# Fitting a minibinder to a bacterial GrpB family protein

This site on a bacterial GrpB family protein poses a problem of mixed chemistry: acidic, basic and hydrophobic side chains lie close together. A binder must cover the oily surfaces without stranding a charge or pressing like charges together.

Target sequence: MERPVVVTDYDPQWPIMYEEEKAQILSVIGGKILAIEHIGSTAVPSLGGKPIIDVMVGVRRLYIAKKCIEPLATIGYEYVPQYEVSIPDRRYFRKGPPERHRHLHMIKLGSNFWESHILFRDYLRAHPETAQEYYELKKELAARFGSDSLGFTDAKSEFIESVVKKAQAKKSR

Starting 68-residue minibinder: MGAAEALEEHAKKAVENPTLENIEEGMFWHLKMREKARWADDESGIEYMEELSRIWNKLEKLKKEVLQ

Every structure and every effect on binding described here is computed, not measured. Each step modifies the template, the best design so far. Mutated residues belong to the binder, and their contact partners belong to the target.

## The helices and the connecting loop

Step 1. Ala4 in helix 1 rests on Leu150 and Asp154, its backbone hydrogen-bonding to the latter. What does p.Ala4His do?

Result: By the model, binding is about as likely as before. Histidine keeps those contacts, reaches Gly151 and adds a hydrogen bond to Asp154, apparently to little benefit.

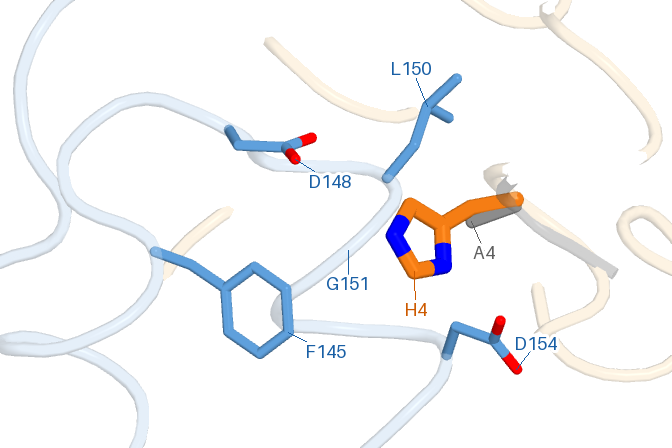
Close-up of p.Ala4His near Leu150, Gly151 and Asp154, with the old side chain gray, the new one orange and target residues blue. Each close-up shows one of several predicted models, with close polar atoms joined by dashes; only those that persist from model to model count as bonds in the text.

Step 2. Met33 in helix 2 lies against Leu150 and Asp154, while Glu47 in helix 3 forms salt bridges with Arg3 and Lys50. How does p.Met33Leu/p.Glu47Lys fare?

Result: The predicted chance of binding holds steady. Leucine covers the same patch, and Lys47 merely grazes Ser149, suggesting that those salt bridges are dispensable.

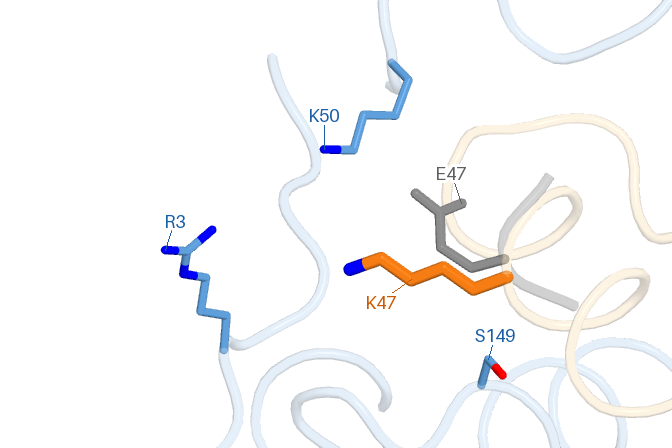
The p.Glu47Lys mutation with target Arg3, Lys50 and Ser149.

Step 3. In helix 3, Glu50 touches and hydrogen-bonds to Tyr83, and Ile55 skims Leu150. What follows from p.Glu50Ala/p.Ile55Leu?

Result: The model finds no real difference. Ala50 still meets Tyr83 and Leu55 stays peripheral, so the lost hydrogen bond probably matters little.

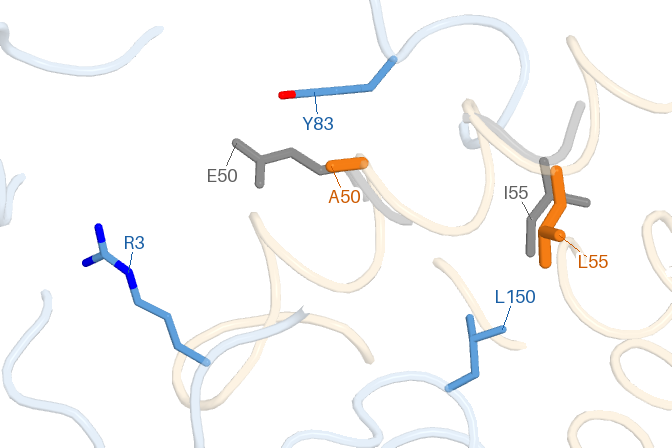
The p.Glu50Ala/p.Ile55Leu mutations with target Arg3, Tyr83 and Leu150.

Step 4. Loop residue Ala40 hardly reaches Thr153. Does p.Ala40Thr matter?

Result: Modelled binding is essentially unchanged. Threonine only brushes Arg90, seemingly finding no partner for its hydroxyl.

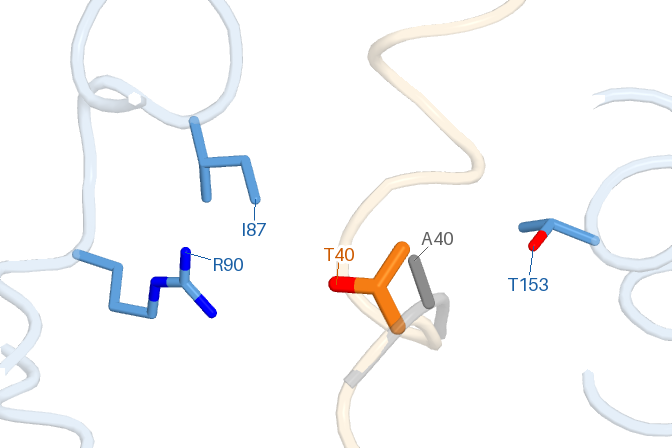
The p.Ala40Thr mutation with target Ile87, Arg90 and Thr153.

Step 5. Met33 covers Leu150 and Asp154. What happens with p.Met33Asp?

Result: This variant is less likely to bind, by the model. Its placement is too uncertain to read contacts from, but a carboxylate plausibly suits neither oily Leu150 nor acidic Asp154.

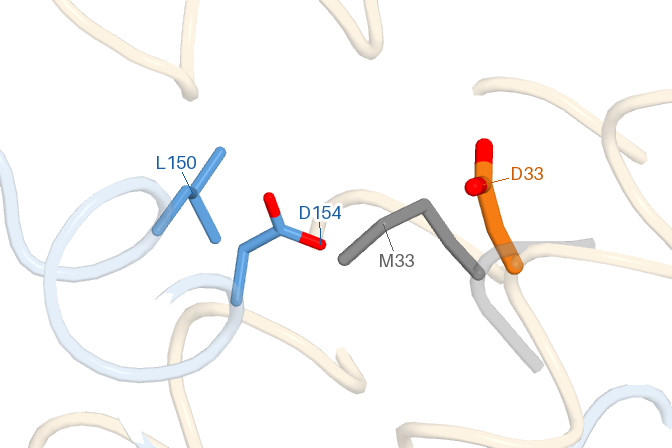
The p.Met33Asp mutation with target Leu150 and Asp154.

Step 6. Loop residue Asp42 sits against Gly40, near acidic Asp54, and hydrogen-bonds to Ser41 and Tyr134. Glu50 bonds to Tyr83. What about p.Asp42Trp/p.Glu50Tyr?

Result: Binding is predicted to be about equally likely. Trp42 lies against Ile39, His117 and Phe120, and Tyr50 against Tyr83. The binder's Arg38 and Trp39 lose touch with target His117, so gains may cancel losses.

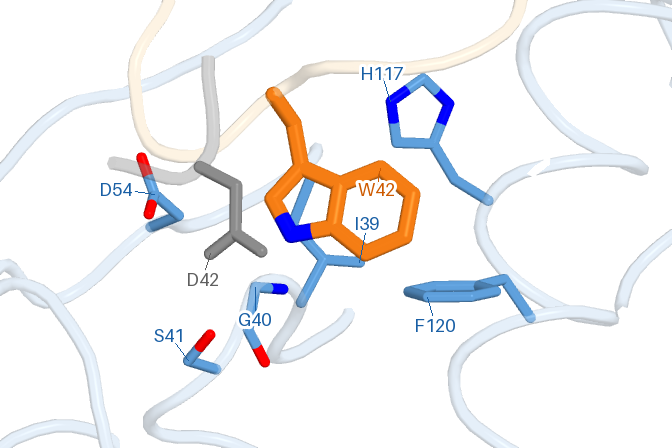
The p.Asp42Trp mutation, old binder overlaid on the new pose, with target Ile39, Ser41, His117 and Phe120.

Step 7. Glu47 pairs with Arg3 and Lys50. How does p.Glu47Pro compare?

Result: It comes out level with the template in the model. Proline trades the salt bridges for packing against Arg3, and is probably tolerated because it sits near the start of helix 3.

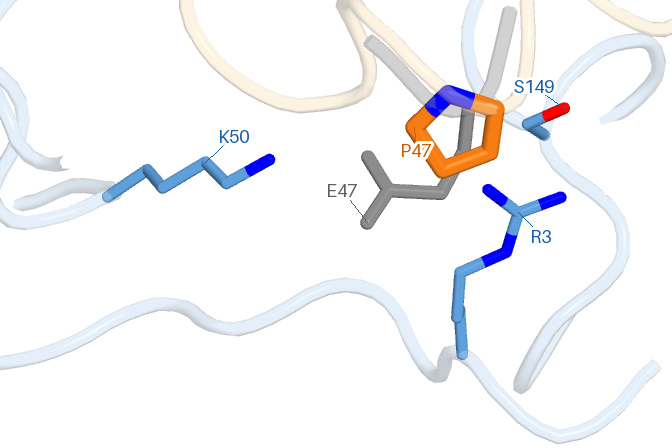
The p.Glu47Pro mutation with target Arg3, Lys50 and Ser149.

Step 8. Loop residue Glu43 forms salt bridges with Lys138 and Lys156, hydrogen-bonds to Ser41 and touches Phe152. What does p.Glu43Phe bring?

Result: The computed likelihood of binding scarcely moves. Phenylalanine settles against Ile39, Arg90, His105 and Phe113, where packing may compensate for the lost charge pairs.

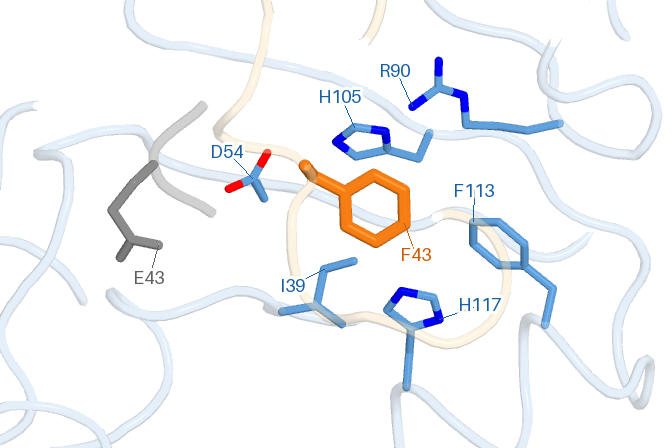
The p.Glu43Phe mutation, old binder overlaid on the new pose, with target Ile39, Arg90, His105 and Phe113.

Step 9. Ala40 lies just within reach of Thr153. What is the effect of p.Ala40Ser?

Result: The model sees little change. Serine only skims Ile87 and Thr153, suggesting that small side chains are interchangeable here. The starting design remains the template.

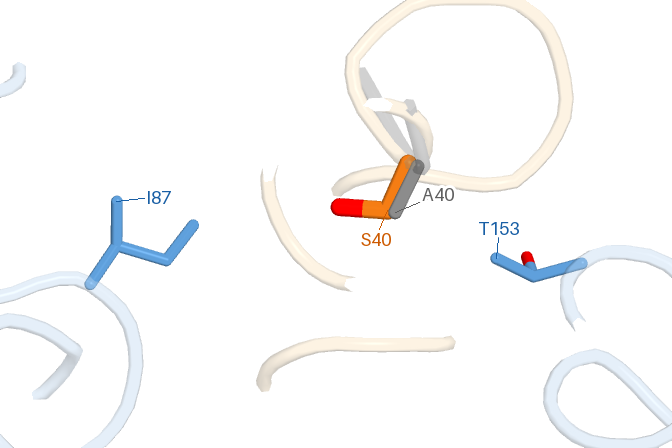
The p.Ala40Ser mutation with target Ile87 and Thr153.

## Along the target helix bearing Leu150

Step 10. Arg34 in helix 2 touches Ser86 and hydrogen-bonds to the Val85 backbone. Tyr48 in helix 3 covers Ser149, Leu150 and Thr153. How does p.Arg34Thr/p.Tyr48Thr fare?

Result: By the model, it is far more likely to bind, and it becomes the template. Thr34 still touches Ser86. Thr48 keeps packing against Leu150 and Thr153 while hydrogen-bonding to Thr153 and the Ser149 backbone. That close polar fit may explain the gain, though neither mutation is tested alone.

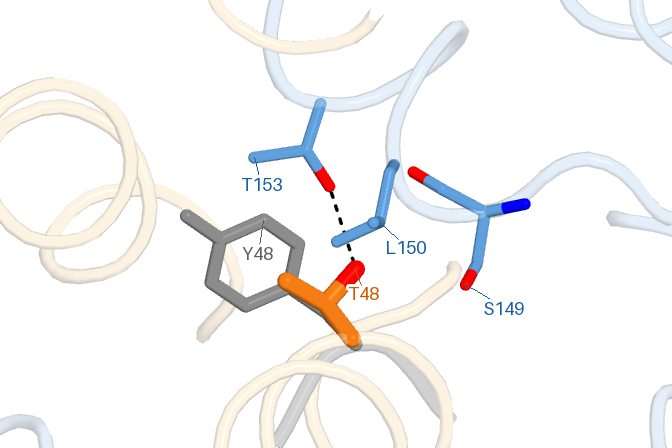
The p.Tyr48Thr mutation with target Ser149, Leu150 and Thr153.

Step 11. Lys36 in helix 2 pairs with Asp154 and touches Ser157, while Glu51 in helix 3 meets Leu150 near acidic Glu2. What comes of p.Lys36Arg/p.Glu51Phe?

Result: Binding becomes less likely in the model, so the template stays. Arg36 forms salt bridges with Asp154, Glu158 and Glu161, and Phe51 retains Leu150. These favorable-looking contacts do not explain the decline.

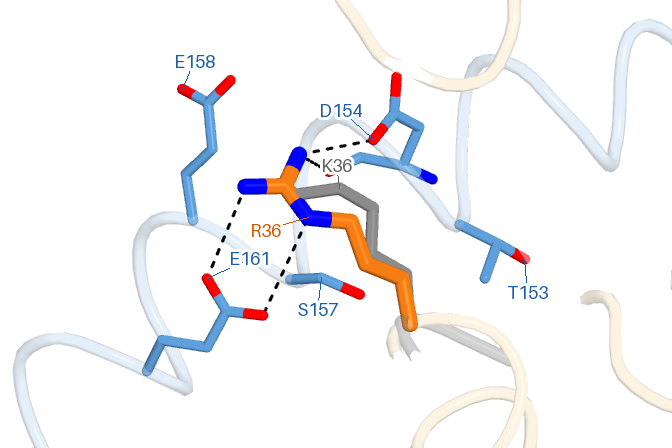
The p.Lys36Arg mutation with target Asp154, Ser157, Glu158 and Glu161.

Step 12. Leu7 in helix 1 grazes Leu150, and loop residue Ser44 touches Ser149 and hydrogen-bonds to Thr153. What does p.Leu7Lys/p.Ser44Thr do?

Result: The variant is predicted to be far less likely to bind and is dropped. Lys7 stays marginal. Thr44 adds contacts with Val5 and Phe152, but binder Thr48 stops packing against Thr153. The extra methyl may crowd that spot, or lysine may unsettle the binder's fold.

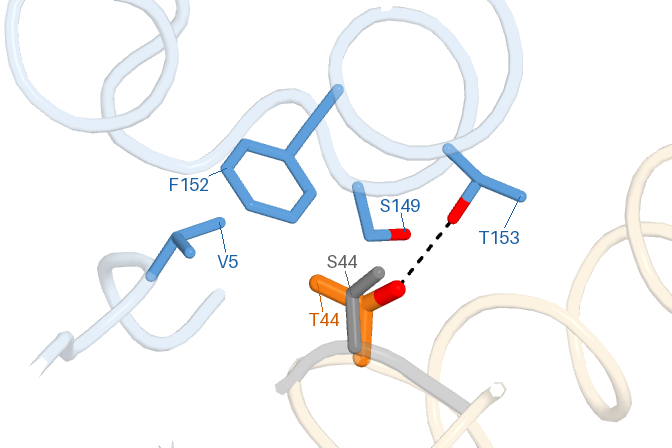
The p.Ser44Thr mutation with target Val5, Ser149, Phe152 and Thr153.

## The target's strands and surrounding surfaces

Step 13. Ile46 in helix 3 leans on strand residues Tyr92 and His103. What happens with p.Ile46Glu?

Result: The design is more likely to bind, by the model, and Glu46 joins the template. It keeps the His103 contact, hydrogen-bonds to Tyr92 and forms a salt bridge with Arg94, probably satisfying polar groups that isoleucine cannot.

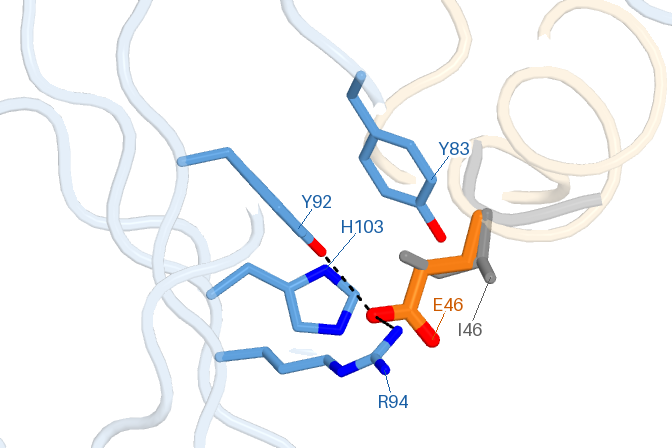
The p.Ile46Glu mutation with target Tyr92, Arg94 and His103.

Step 14. Met33 now spans Leu150, Thr153 and Asp154, and Leu52 in helix 3 touches Ser86 and Leu150. How does p.Met33Glu/p.Leu52Phe compare?

Result: The model makes binding far less likely, and neither mutation is kept. Phe52 has the same partners as leucine, while Glu33 sits beside acidic Asp154. Repulsion would fit step 5 too, although the bulk of Phe52 may contribute.

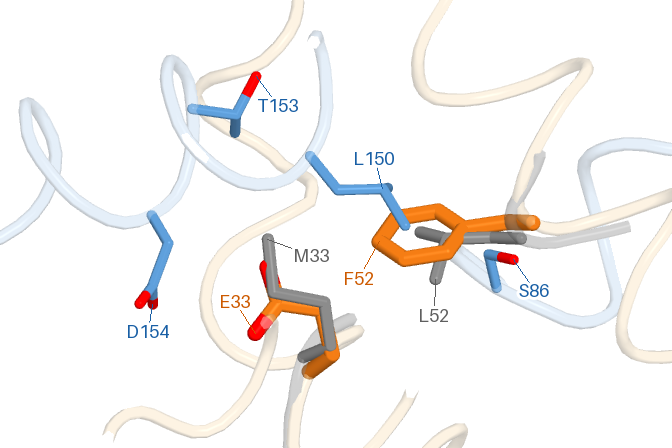
The p.Met33Glu/p.Leu52Phe mutations with target Ser86, Leu150, Thr153 and Asp154.

Step 15. Asp42 hydrogen-bonds to Ser41 and pairs with Lys156, while Glu46 engages Tyr92, Arg94 and His103. What follows from p.Asp42Tyr/p.Glu46His?

Result: This pair is far less likely to bind, by the model, and is discarded. Tyr42 meets Asp54, His105 and His117, and His46 hydrogen-bonds to Tyr83 and Arg94. Losing the salt bridges is a plausible cause. The earlier tolerance of Trp42 points toward position 46, without isolating it.

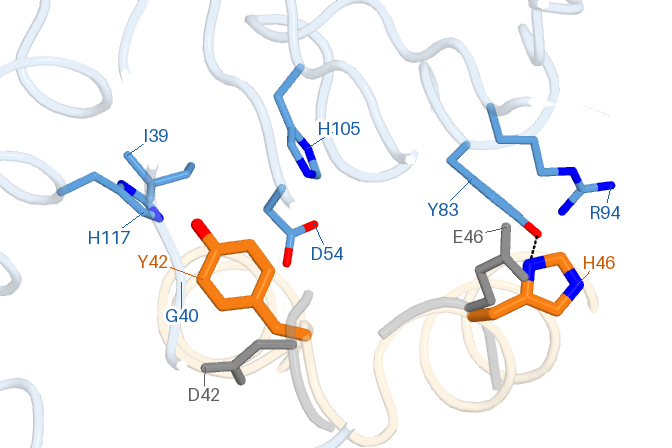
The p.Asp42Tyr/p.Glu46His mutations with target Asp54, Tyr83, Arg94, His105 and His117.

Step 16. Glu8 in helix 1 lies near Asp148, and Met49 in helix 3 rests on Tyr83 and Ile87. What does p.Glu8Lys/p.Met49Gln bring?

Result: Binding is computed to be more likely, and both mutations enter the template. Lys8 pairs with Asp148 and touches Leu150. Gln49 preserves the packing and hydrogen-bonds to Ser86. Turning repulsion into attraction could help, as could the new bond.

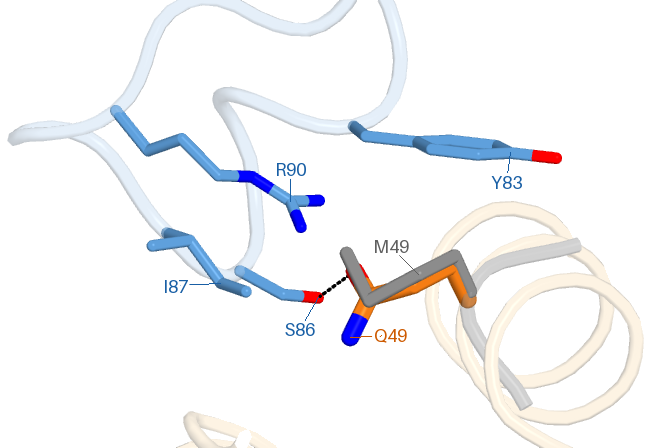
The p.Met49Gln mutation with target Tyr83, Ser86, Ile87 and Arg90.

Step 17. Thr34 sits against Ser86. Does p.Thr34Gly matter?

Result: Predicted binding is much the same, so threonine stays. Glycine scarcely reaches Ser86 and Ile87, while binder His30 picks up contacts with Val85 and Ser86, perhaps compensating.

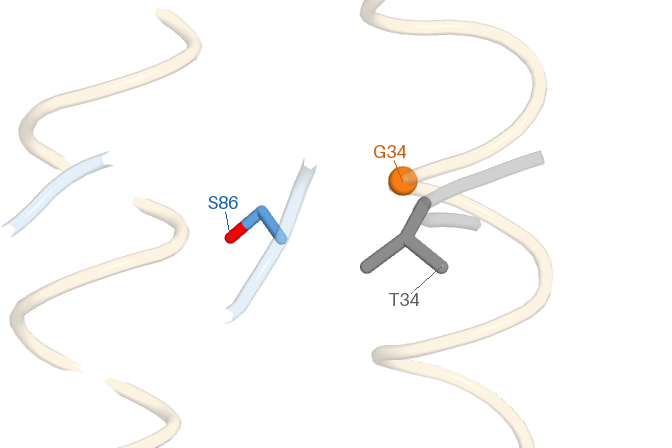
The p.Thr34Gly mutation with target Ser86.

Step 18. Glu47 forms a salt bridge with Lys50. What does p.Glu47Lys do by itself?

Result: By the model, the variant is about as likely to bind as the template, which stands. Lys47 touches Ser149 and hydrogen-bonds to the backbones of Arg3 and Ser147, again suggesting that charge matters little here.

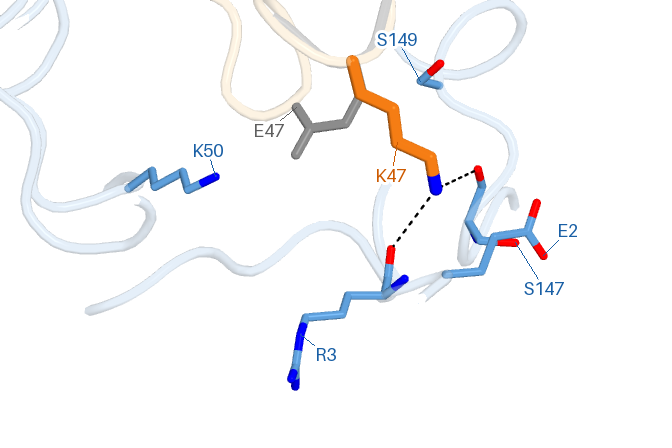
The p.Glu47Lys mutation with target Arg3, Lys50, Ser147 and Ser149.

## The whole interface

The best design carries p.Glu8Lys/p.Arg34Thr/p.Ile46Glu/p.Tyr48Thr/p.Met49Gln. By the model, it is far more likely to bind than the start, and its interface is predicted with confidence.

Final sequence: MGAAEALKEHAKKAVENPTLENIEEGMFWHLKMTEKARWADDESGEETQEELSRIWNKLEKLKKEVLQ

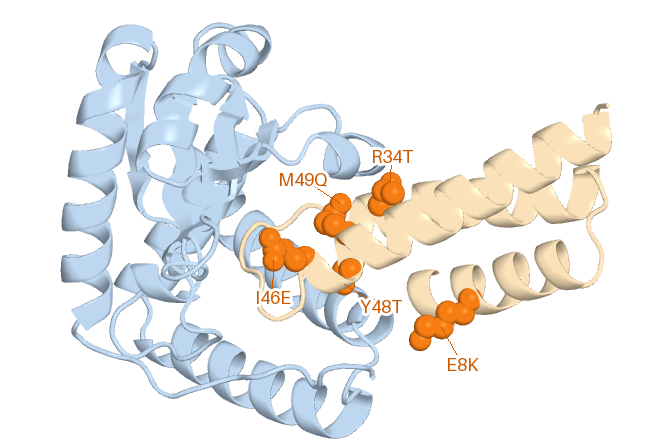
The final complex, with the target pale blue, the binder pale orange and side chains that differ from the start as orange spheres.

The predictions favor glutamate at binder position 46, facing target Tyr92 and Arg94, the only gain traced to a single mutation. They also favor a hydrophobic methionine or leucine at 33, over target Leu150. Paired mutations support a small hydroxyl-bearing residue at 48 beside target Ser149 and Thr153, together with a small residue at 34. They likewise support lysine at 8 opposite target Asp148, together with glutamine at 49 beside target Ser86.

The binder's Trp39 packs broadly, including against target Ile160 and Val164, but is never varied. Binder positions 4, 40, 43, 47 and 50 tolerate the substitutions tried.

The predictions disfavor an acid at 33 and the combinations Arg36 with Phe51, Lys7 with Thr44, and Tyr42 with His46 in the binder. Extra contacts alone do not reliably improve predicted binding.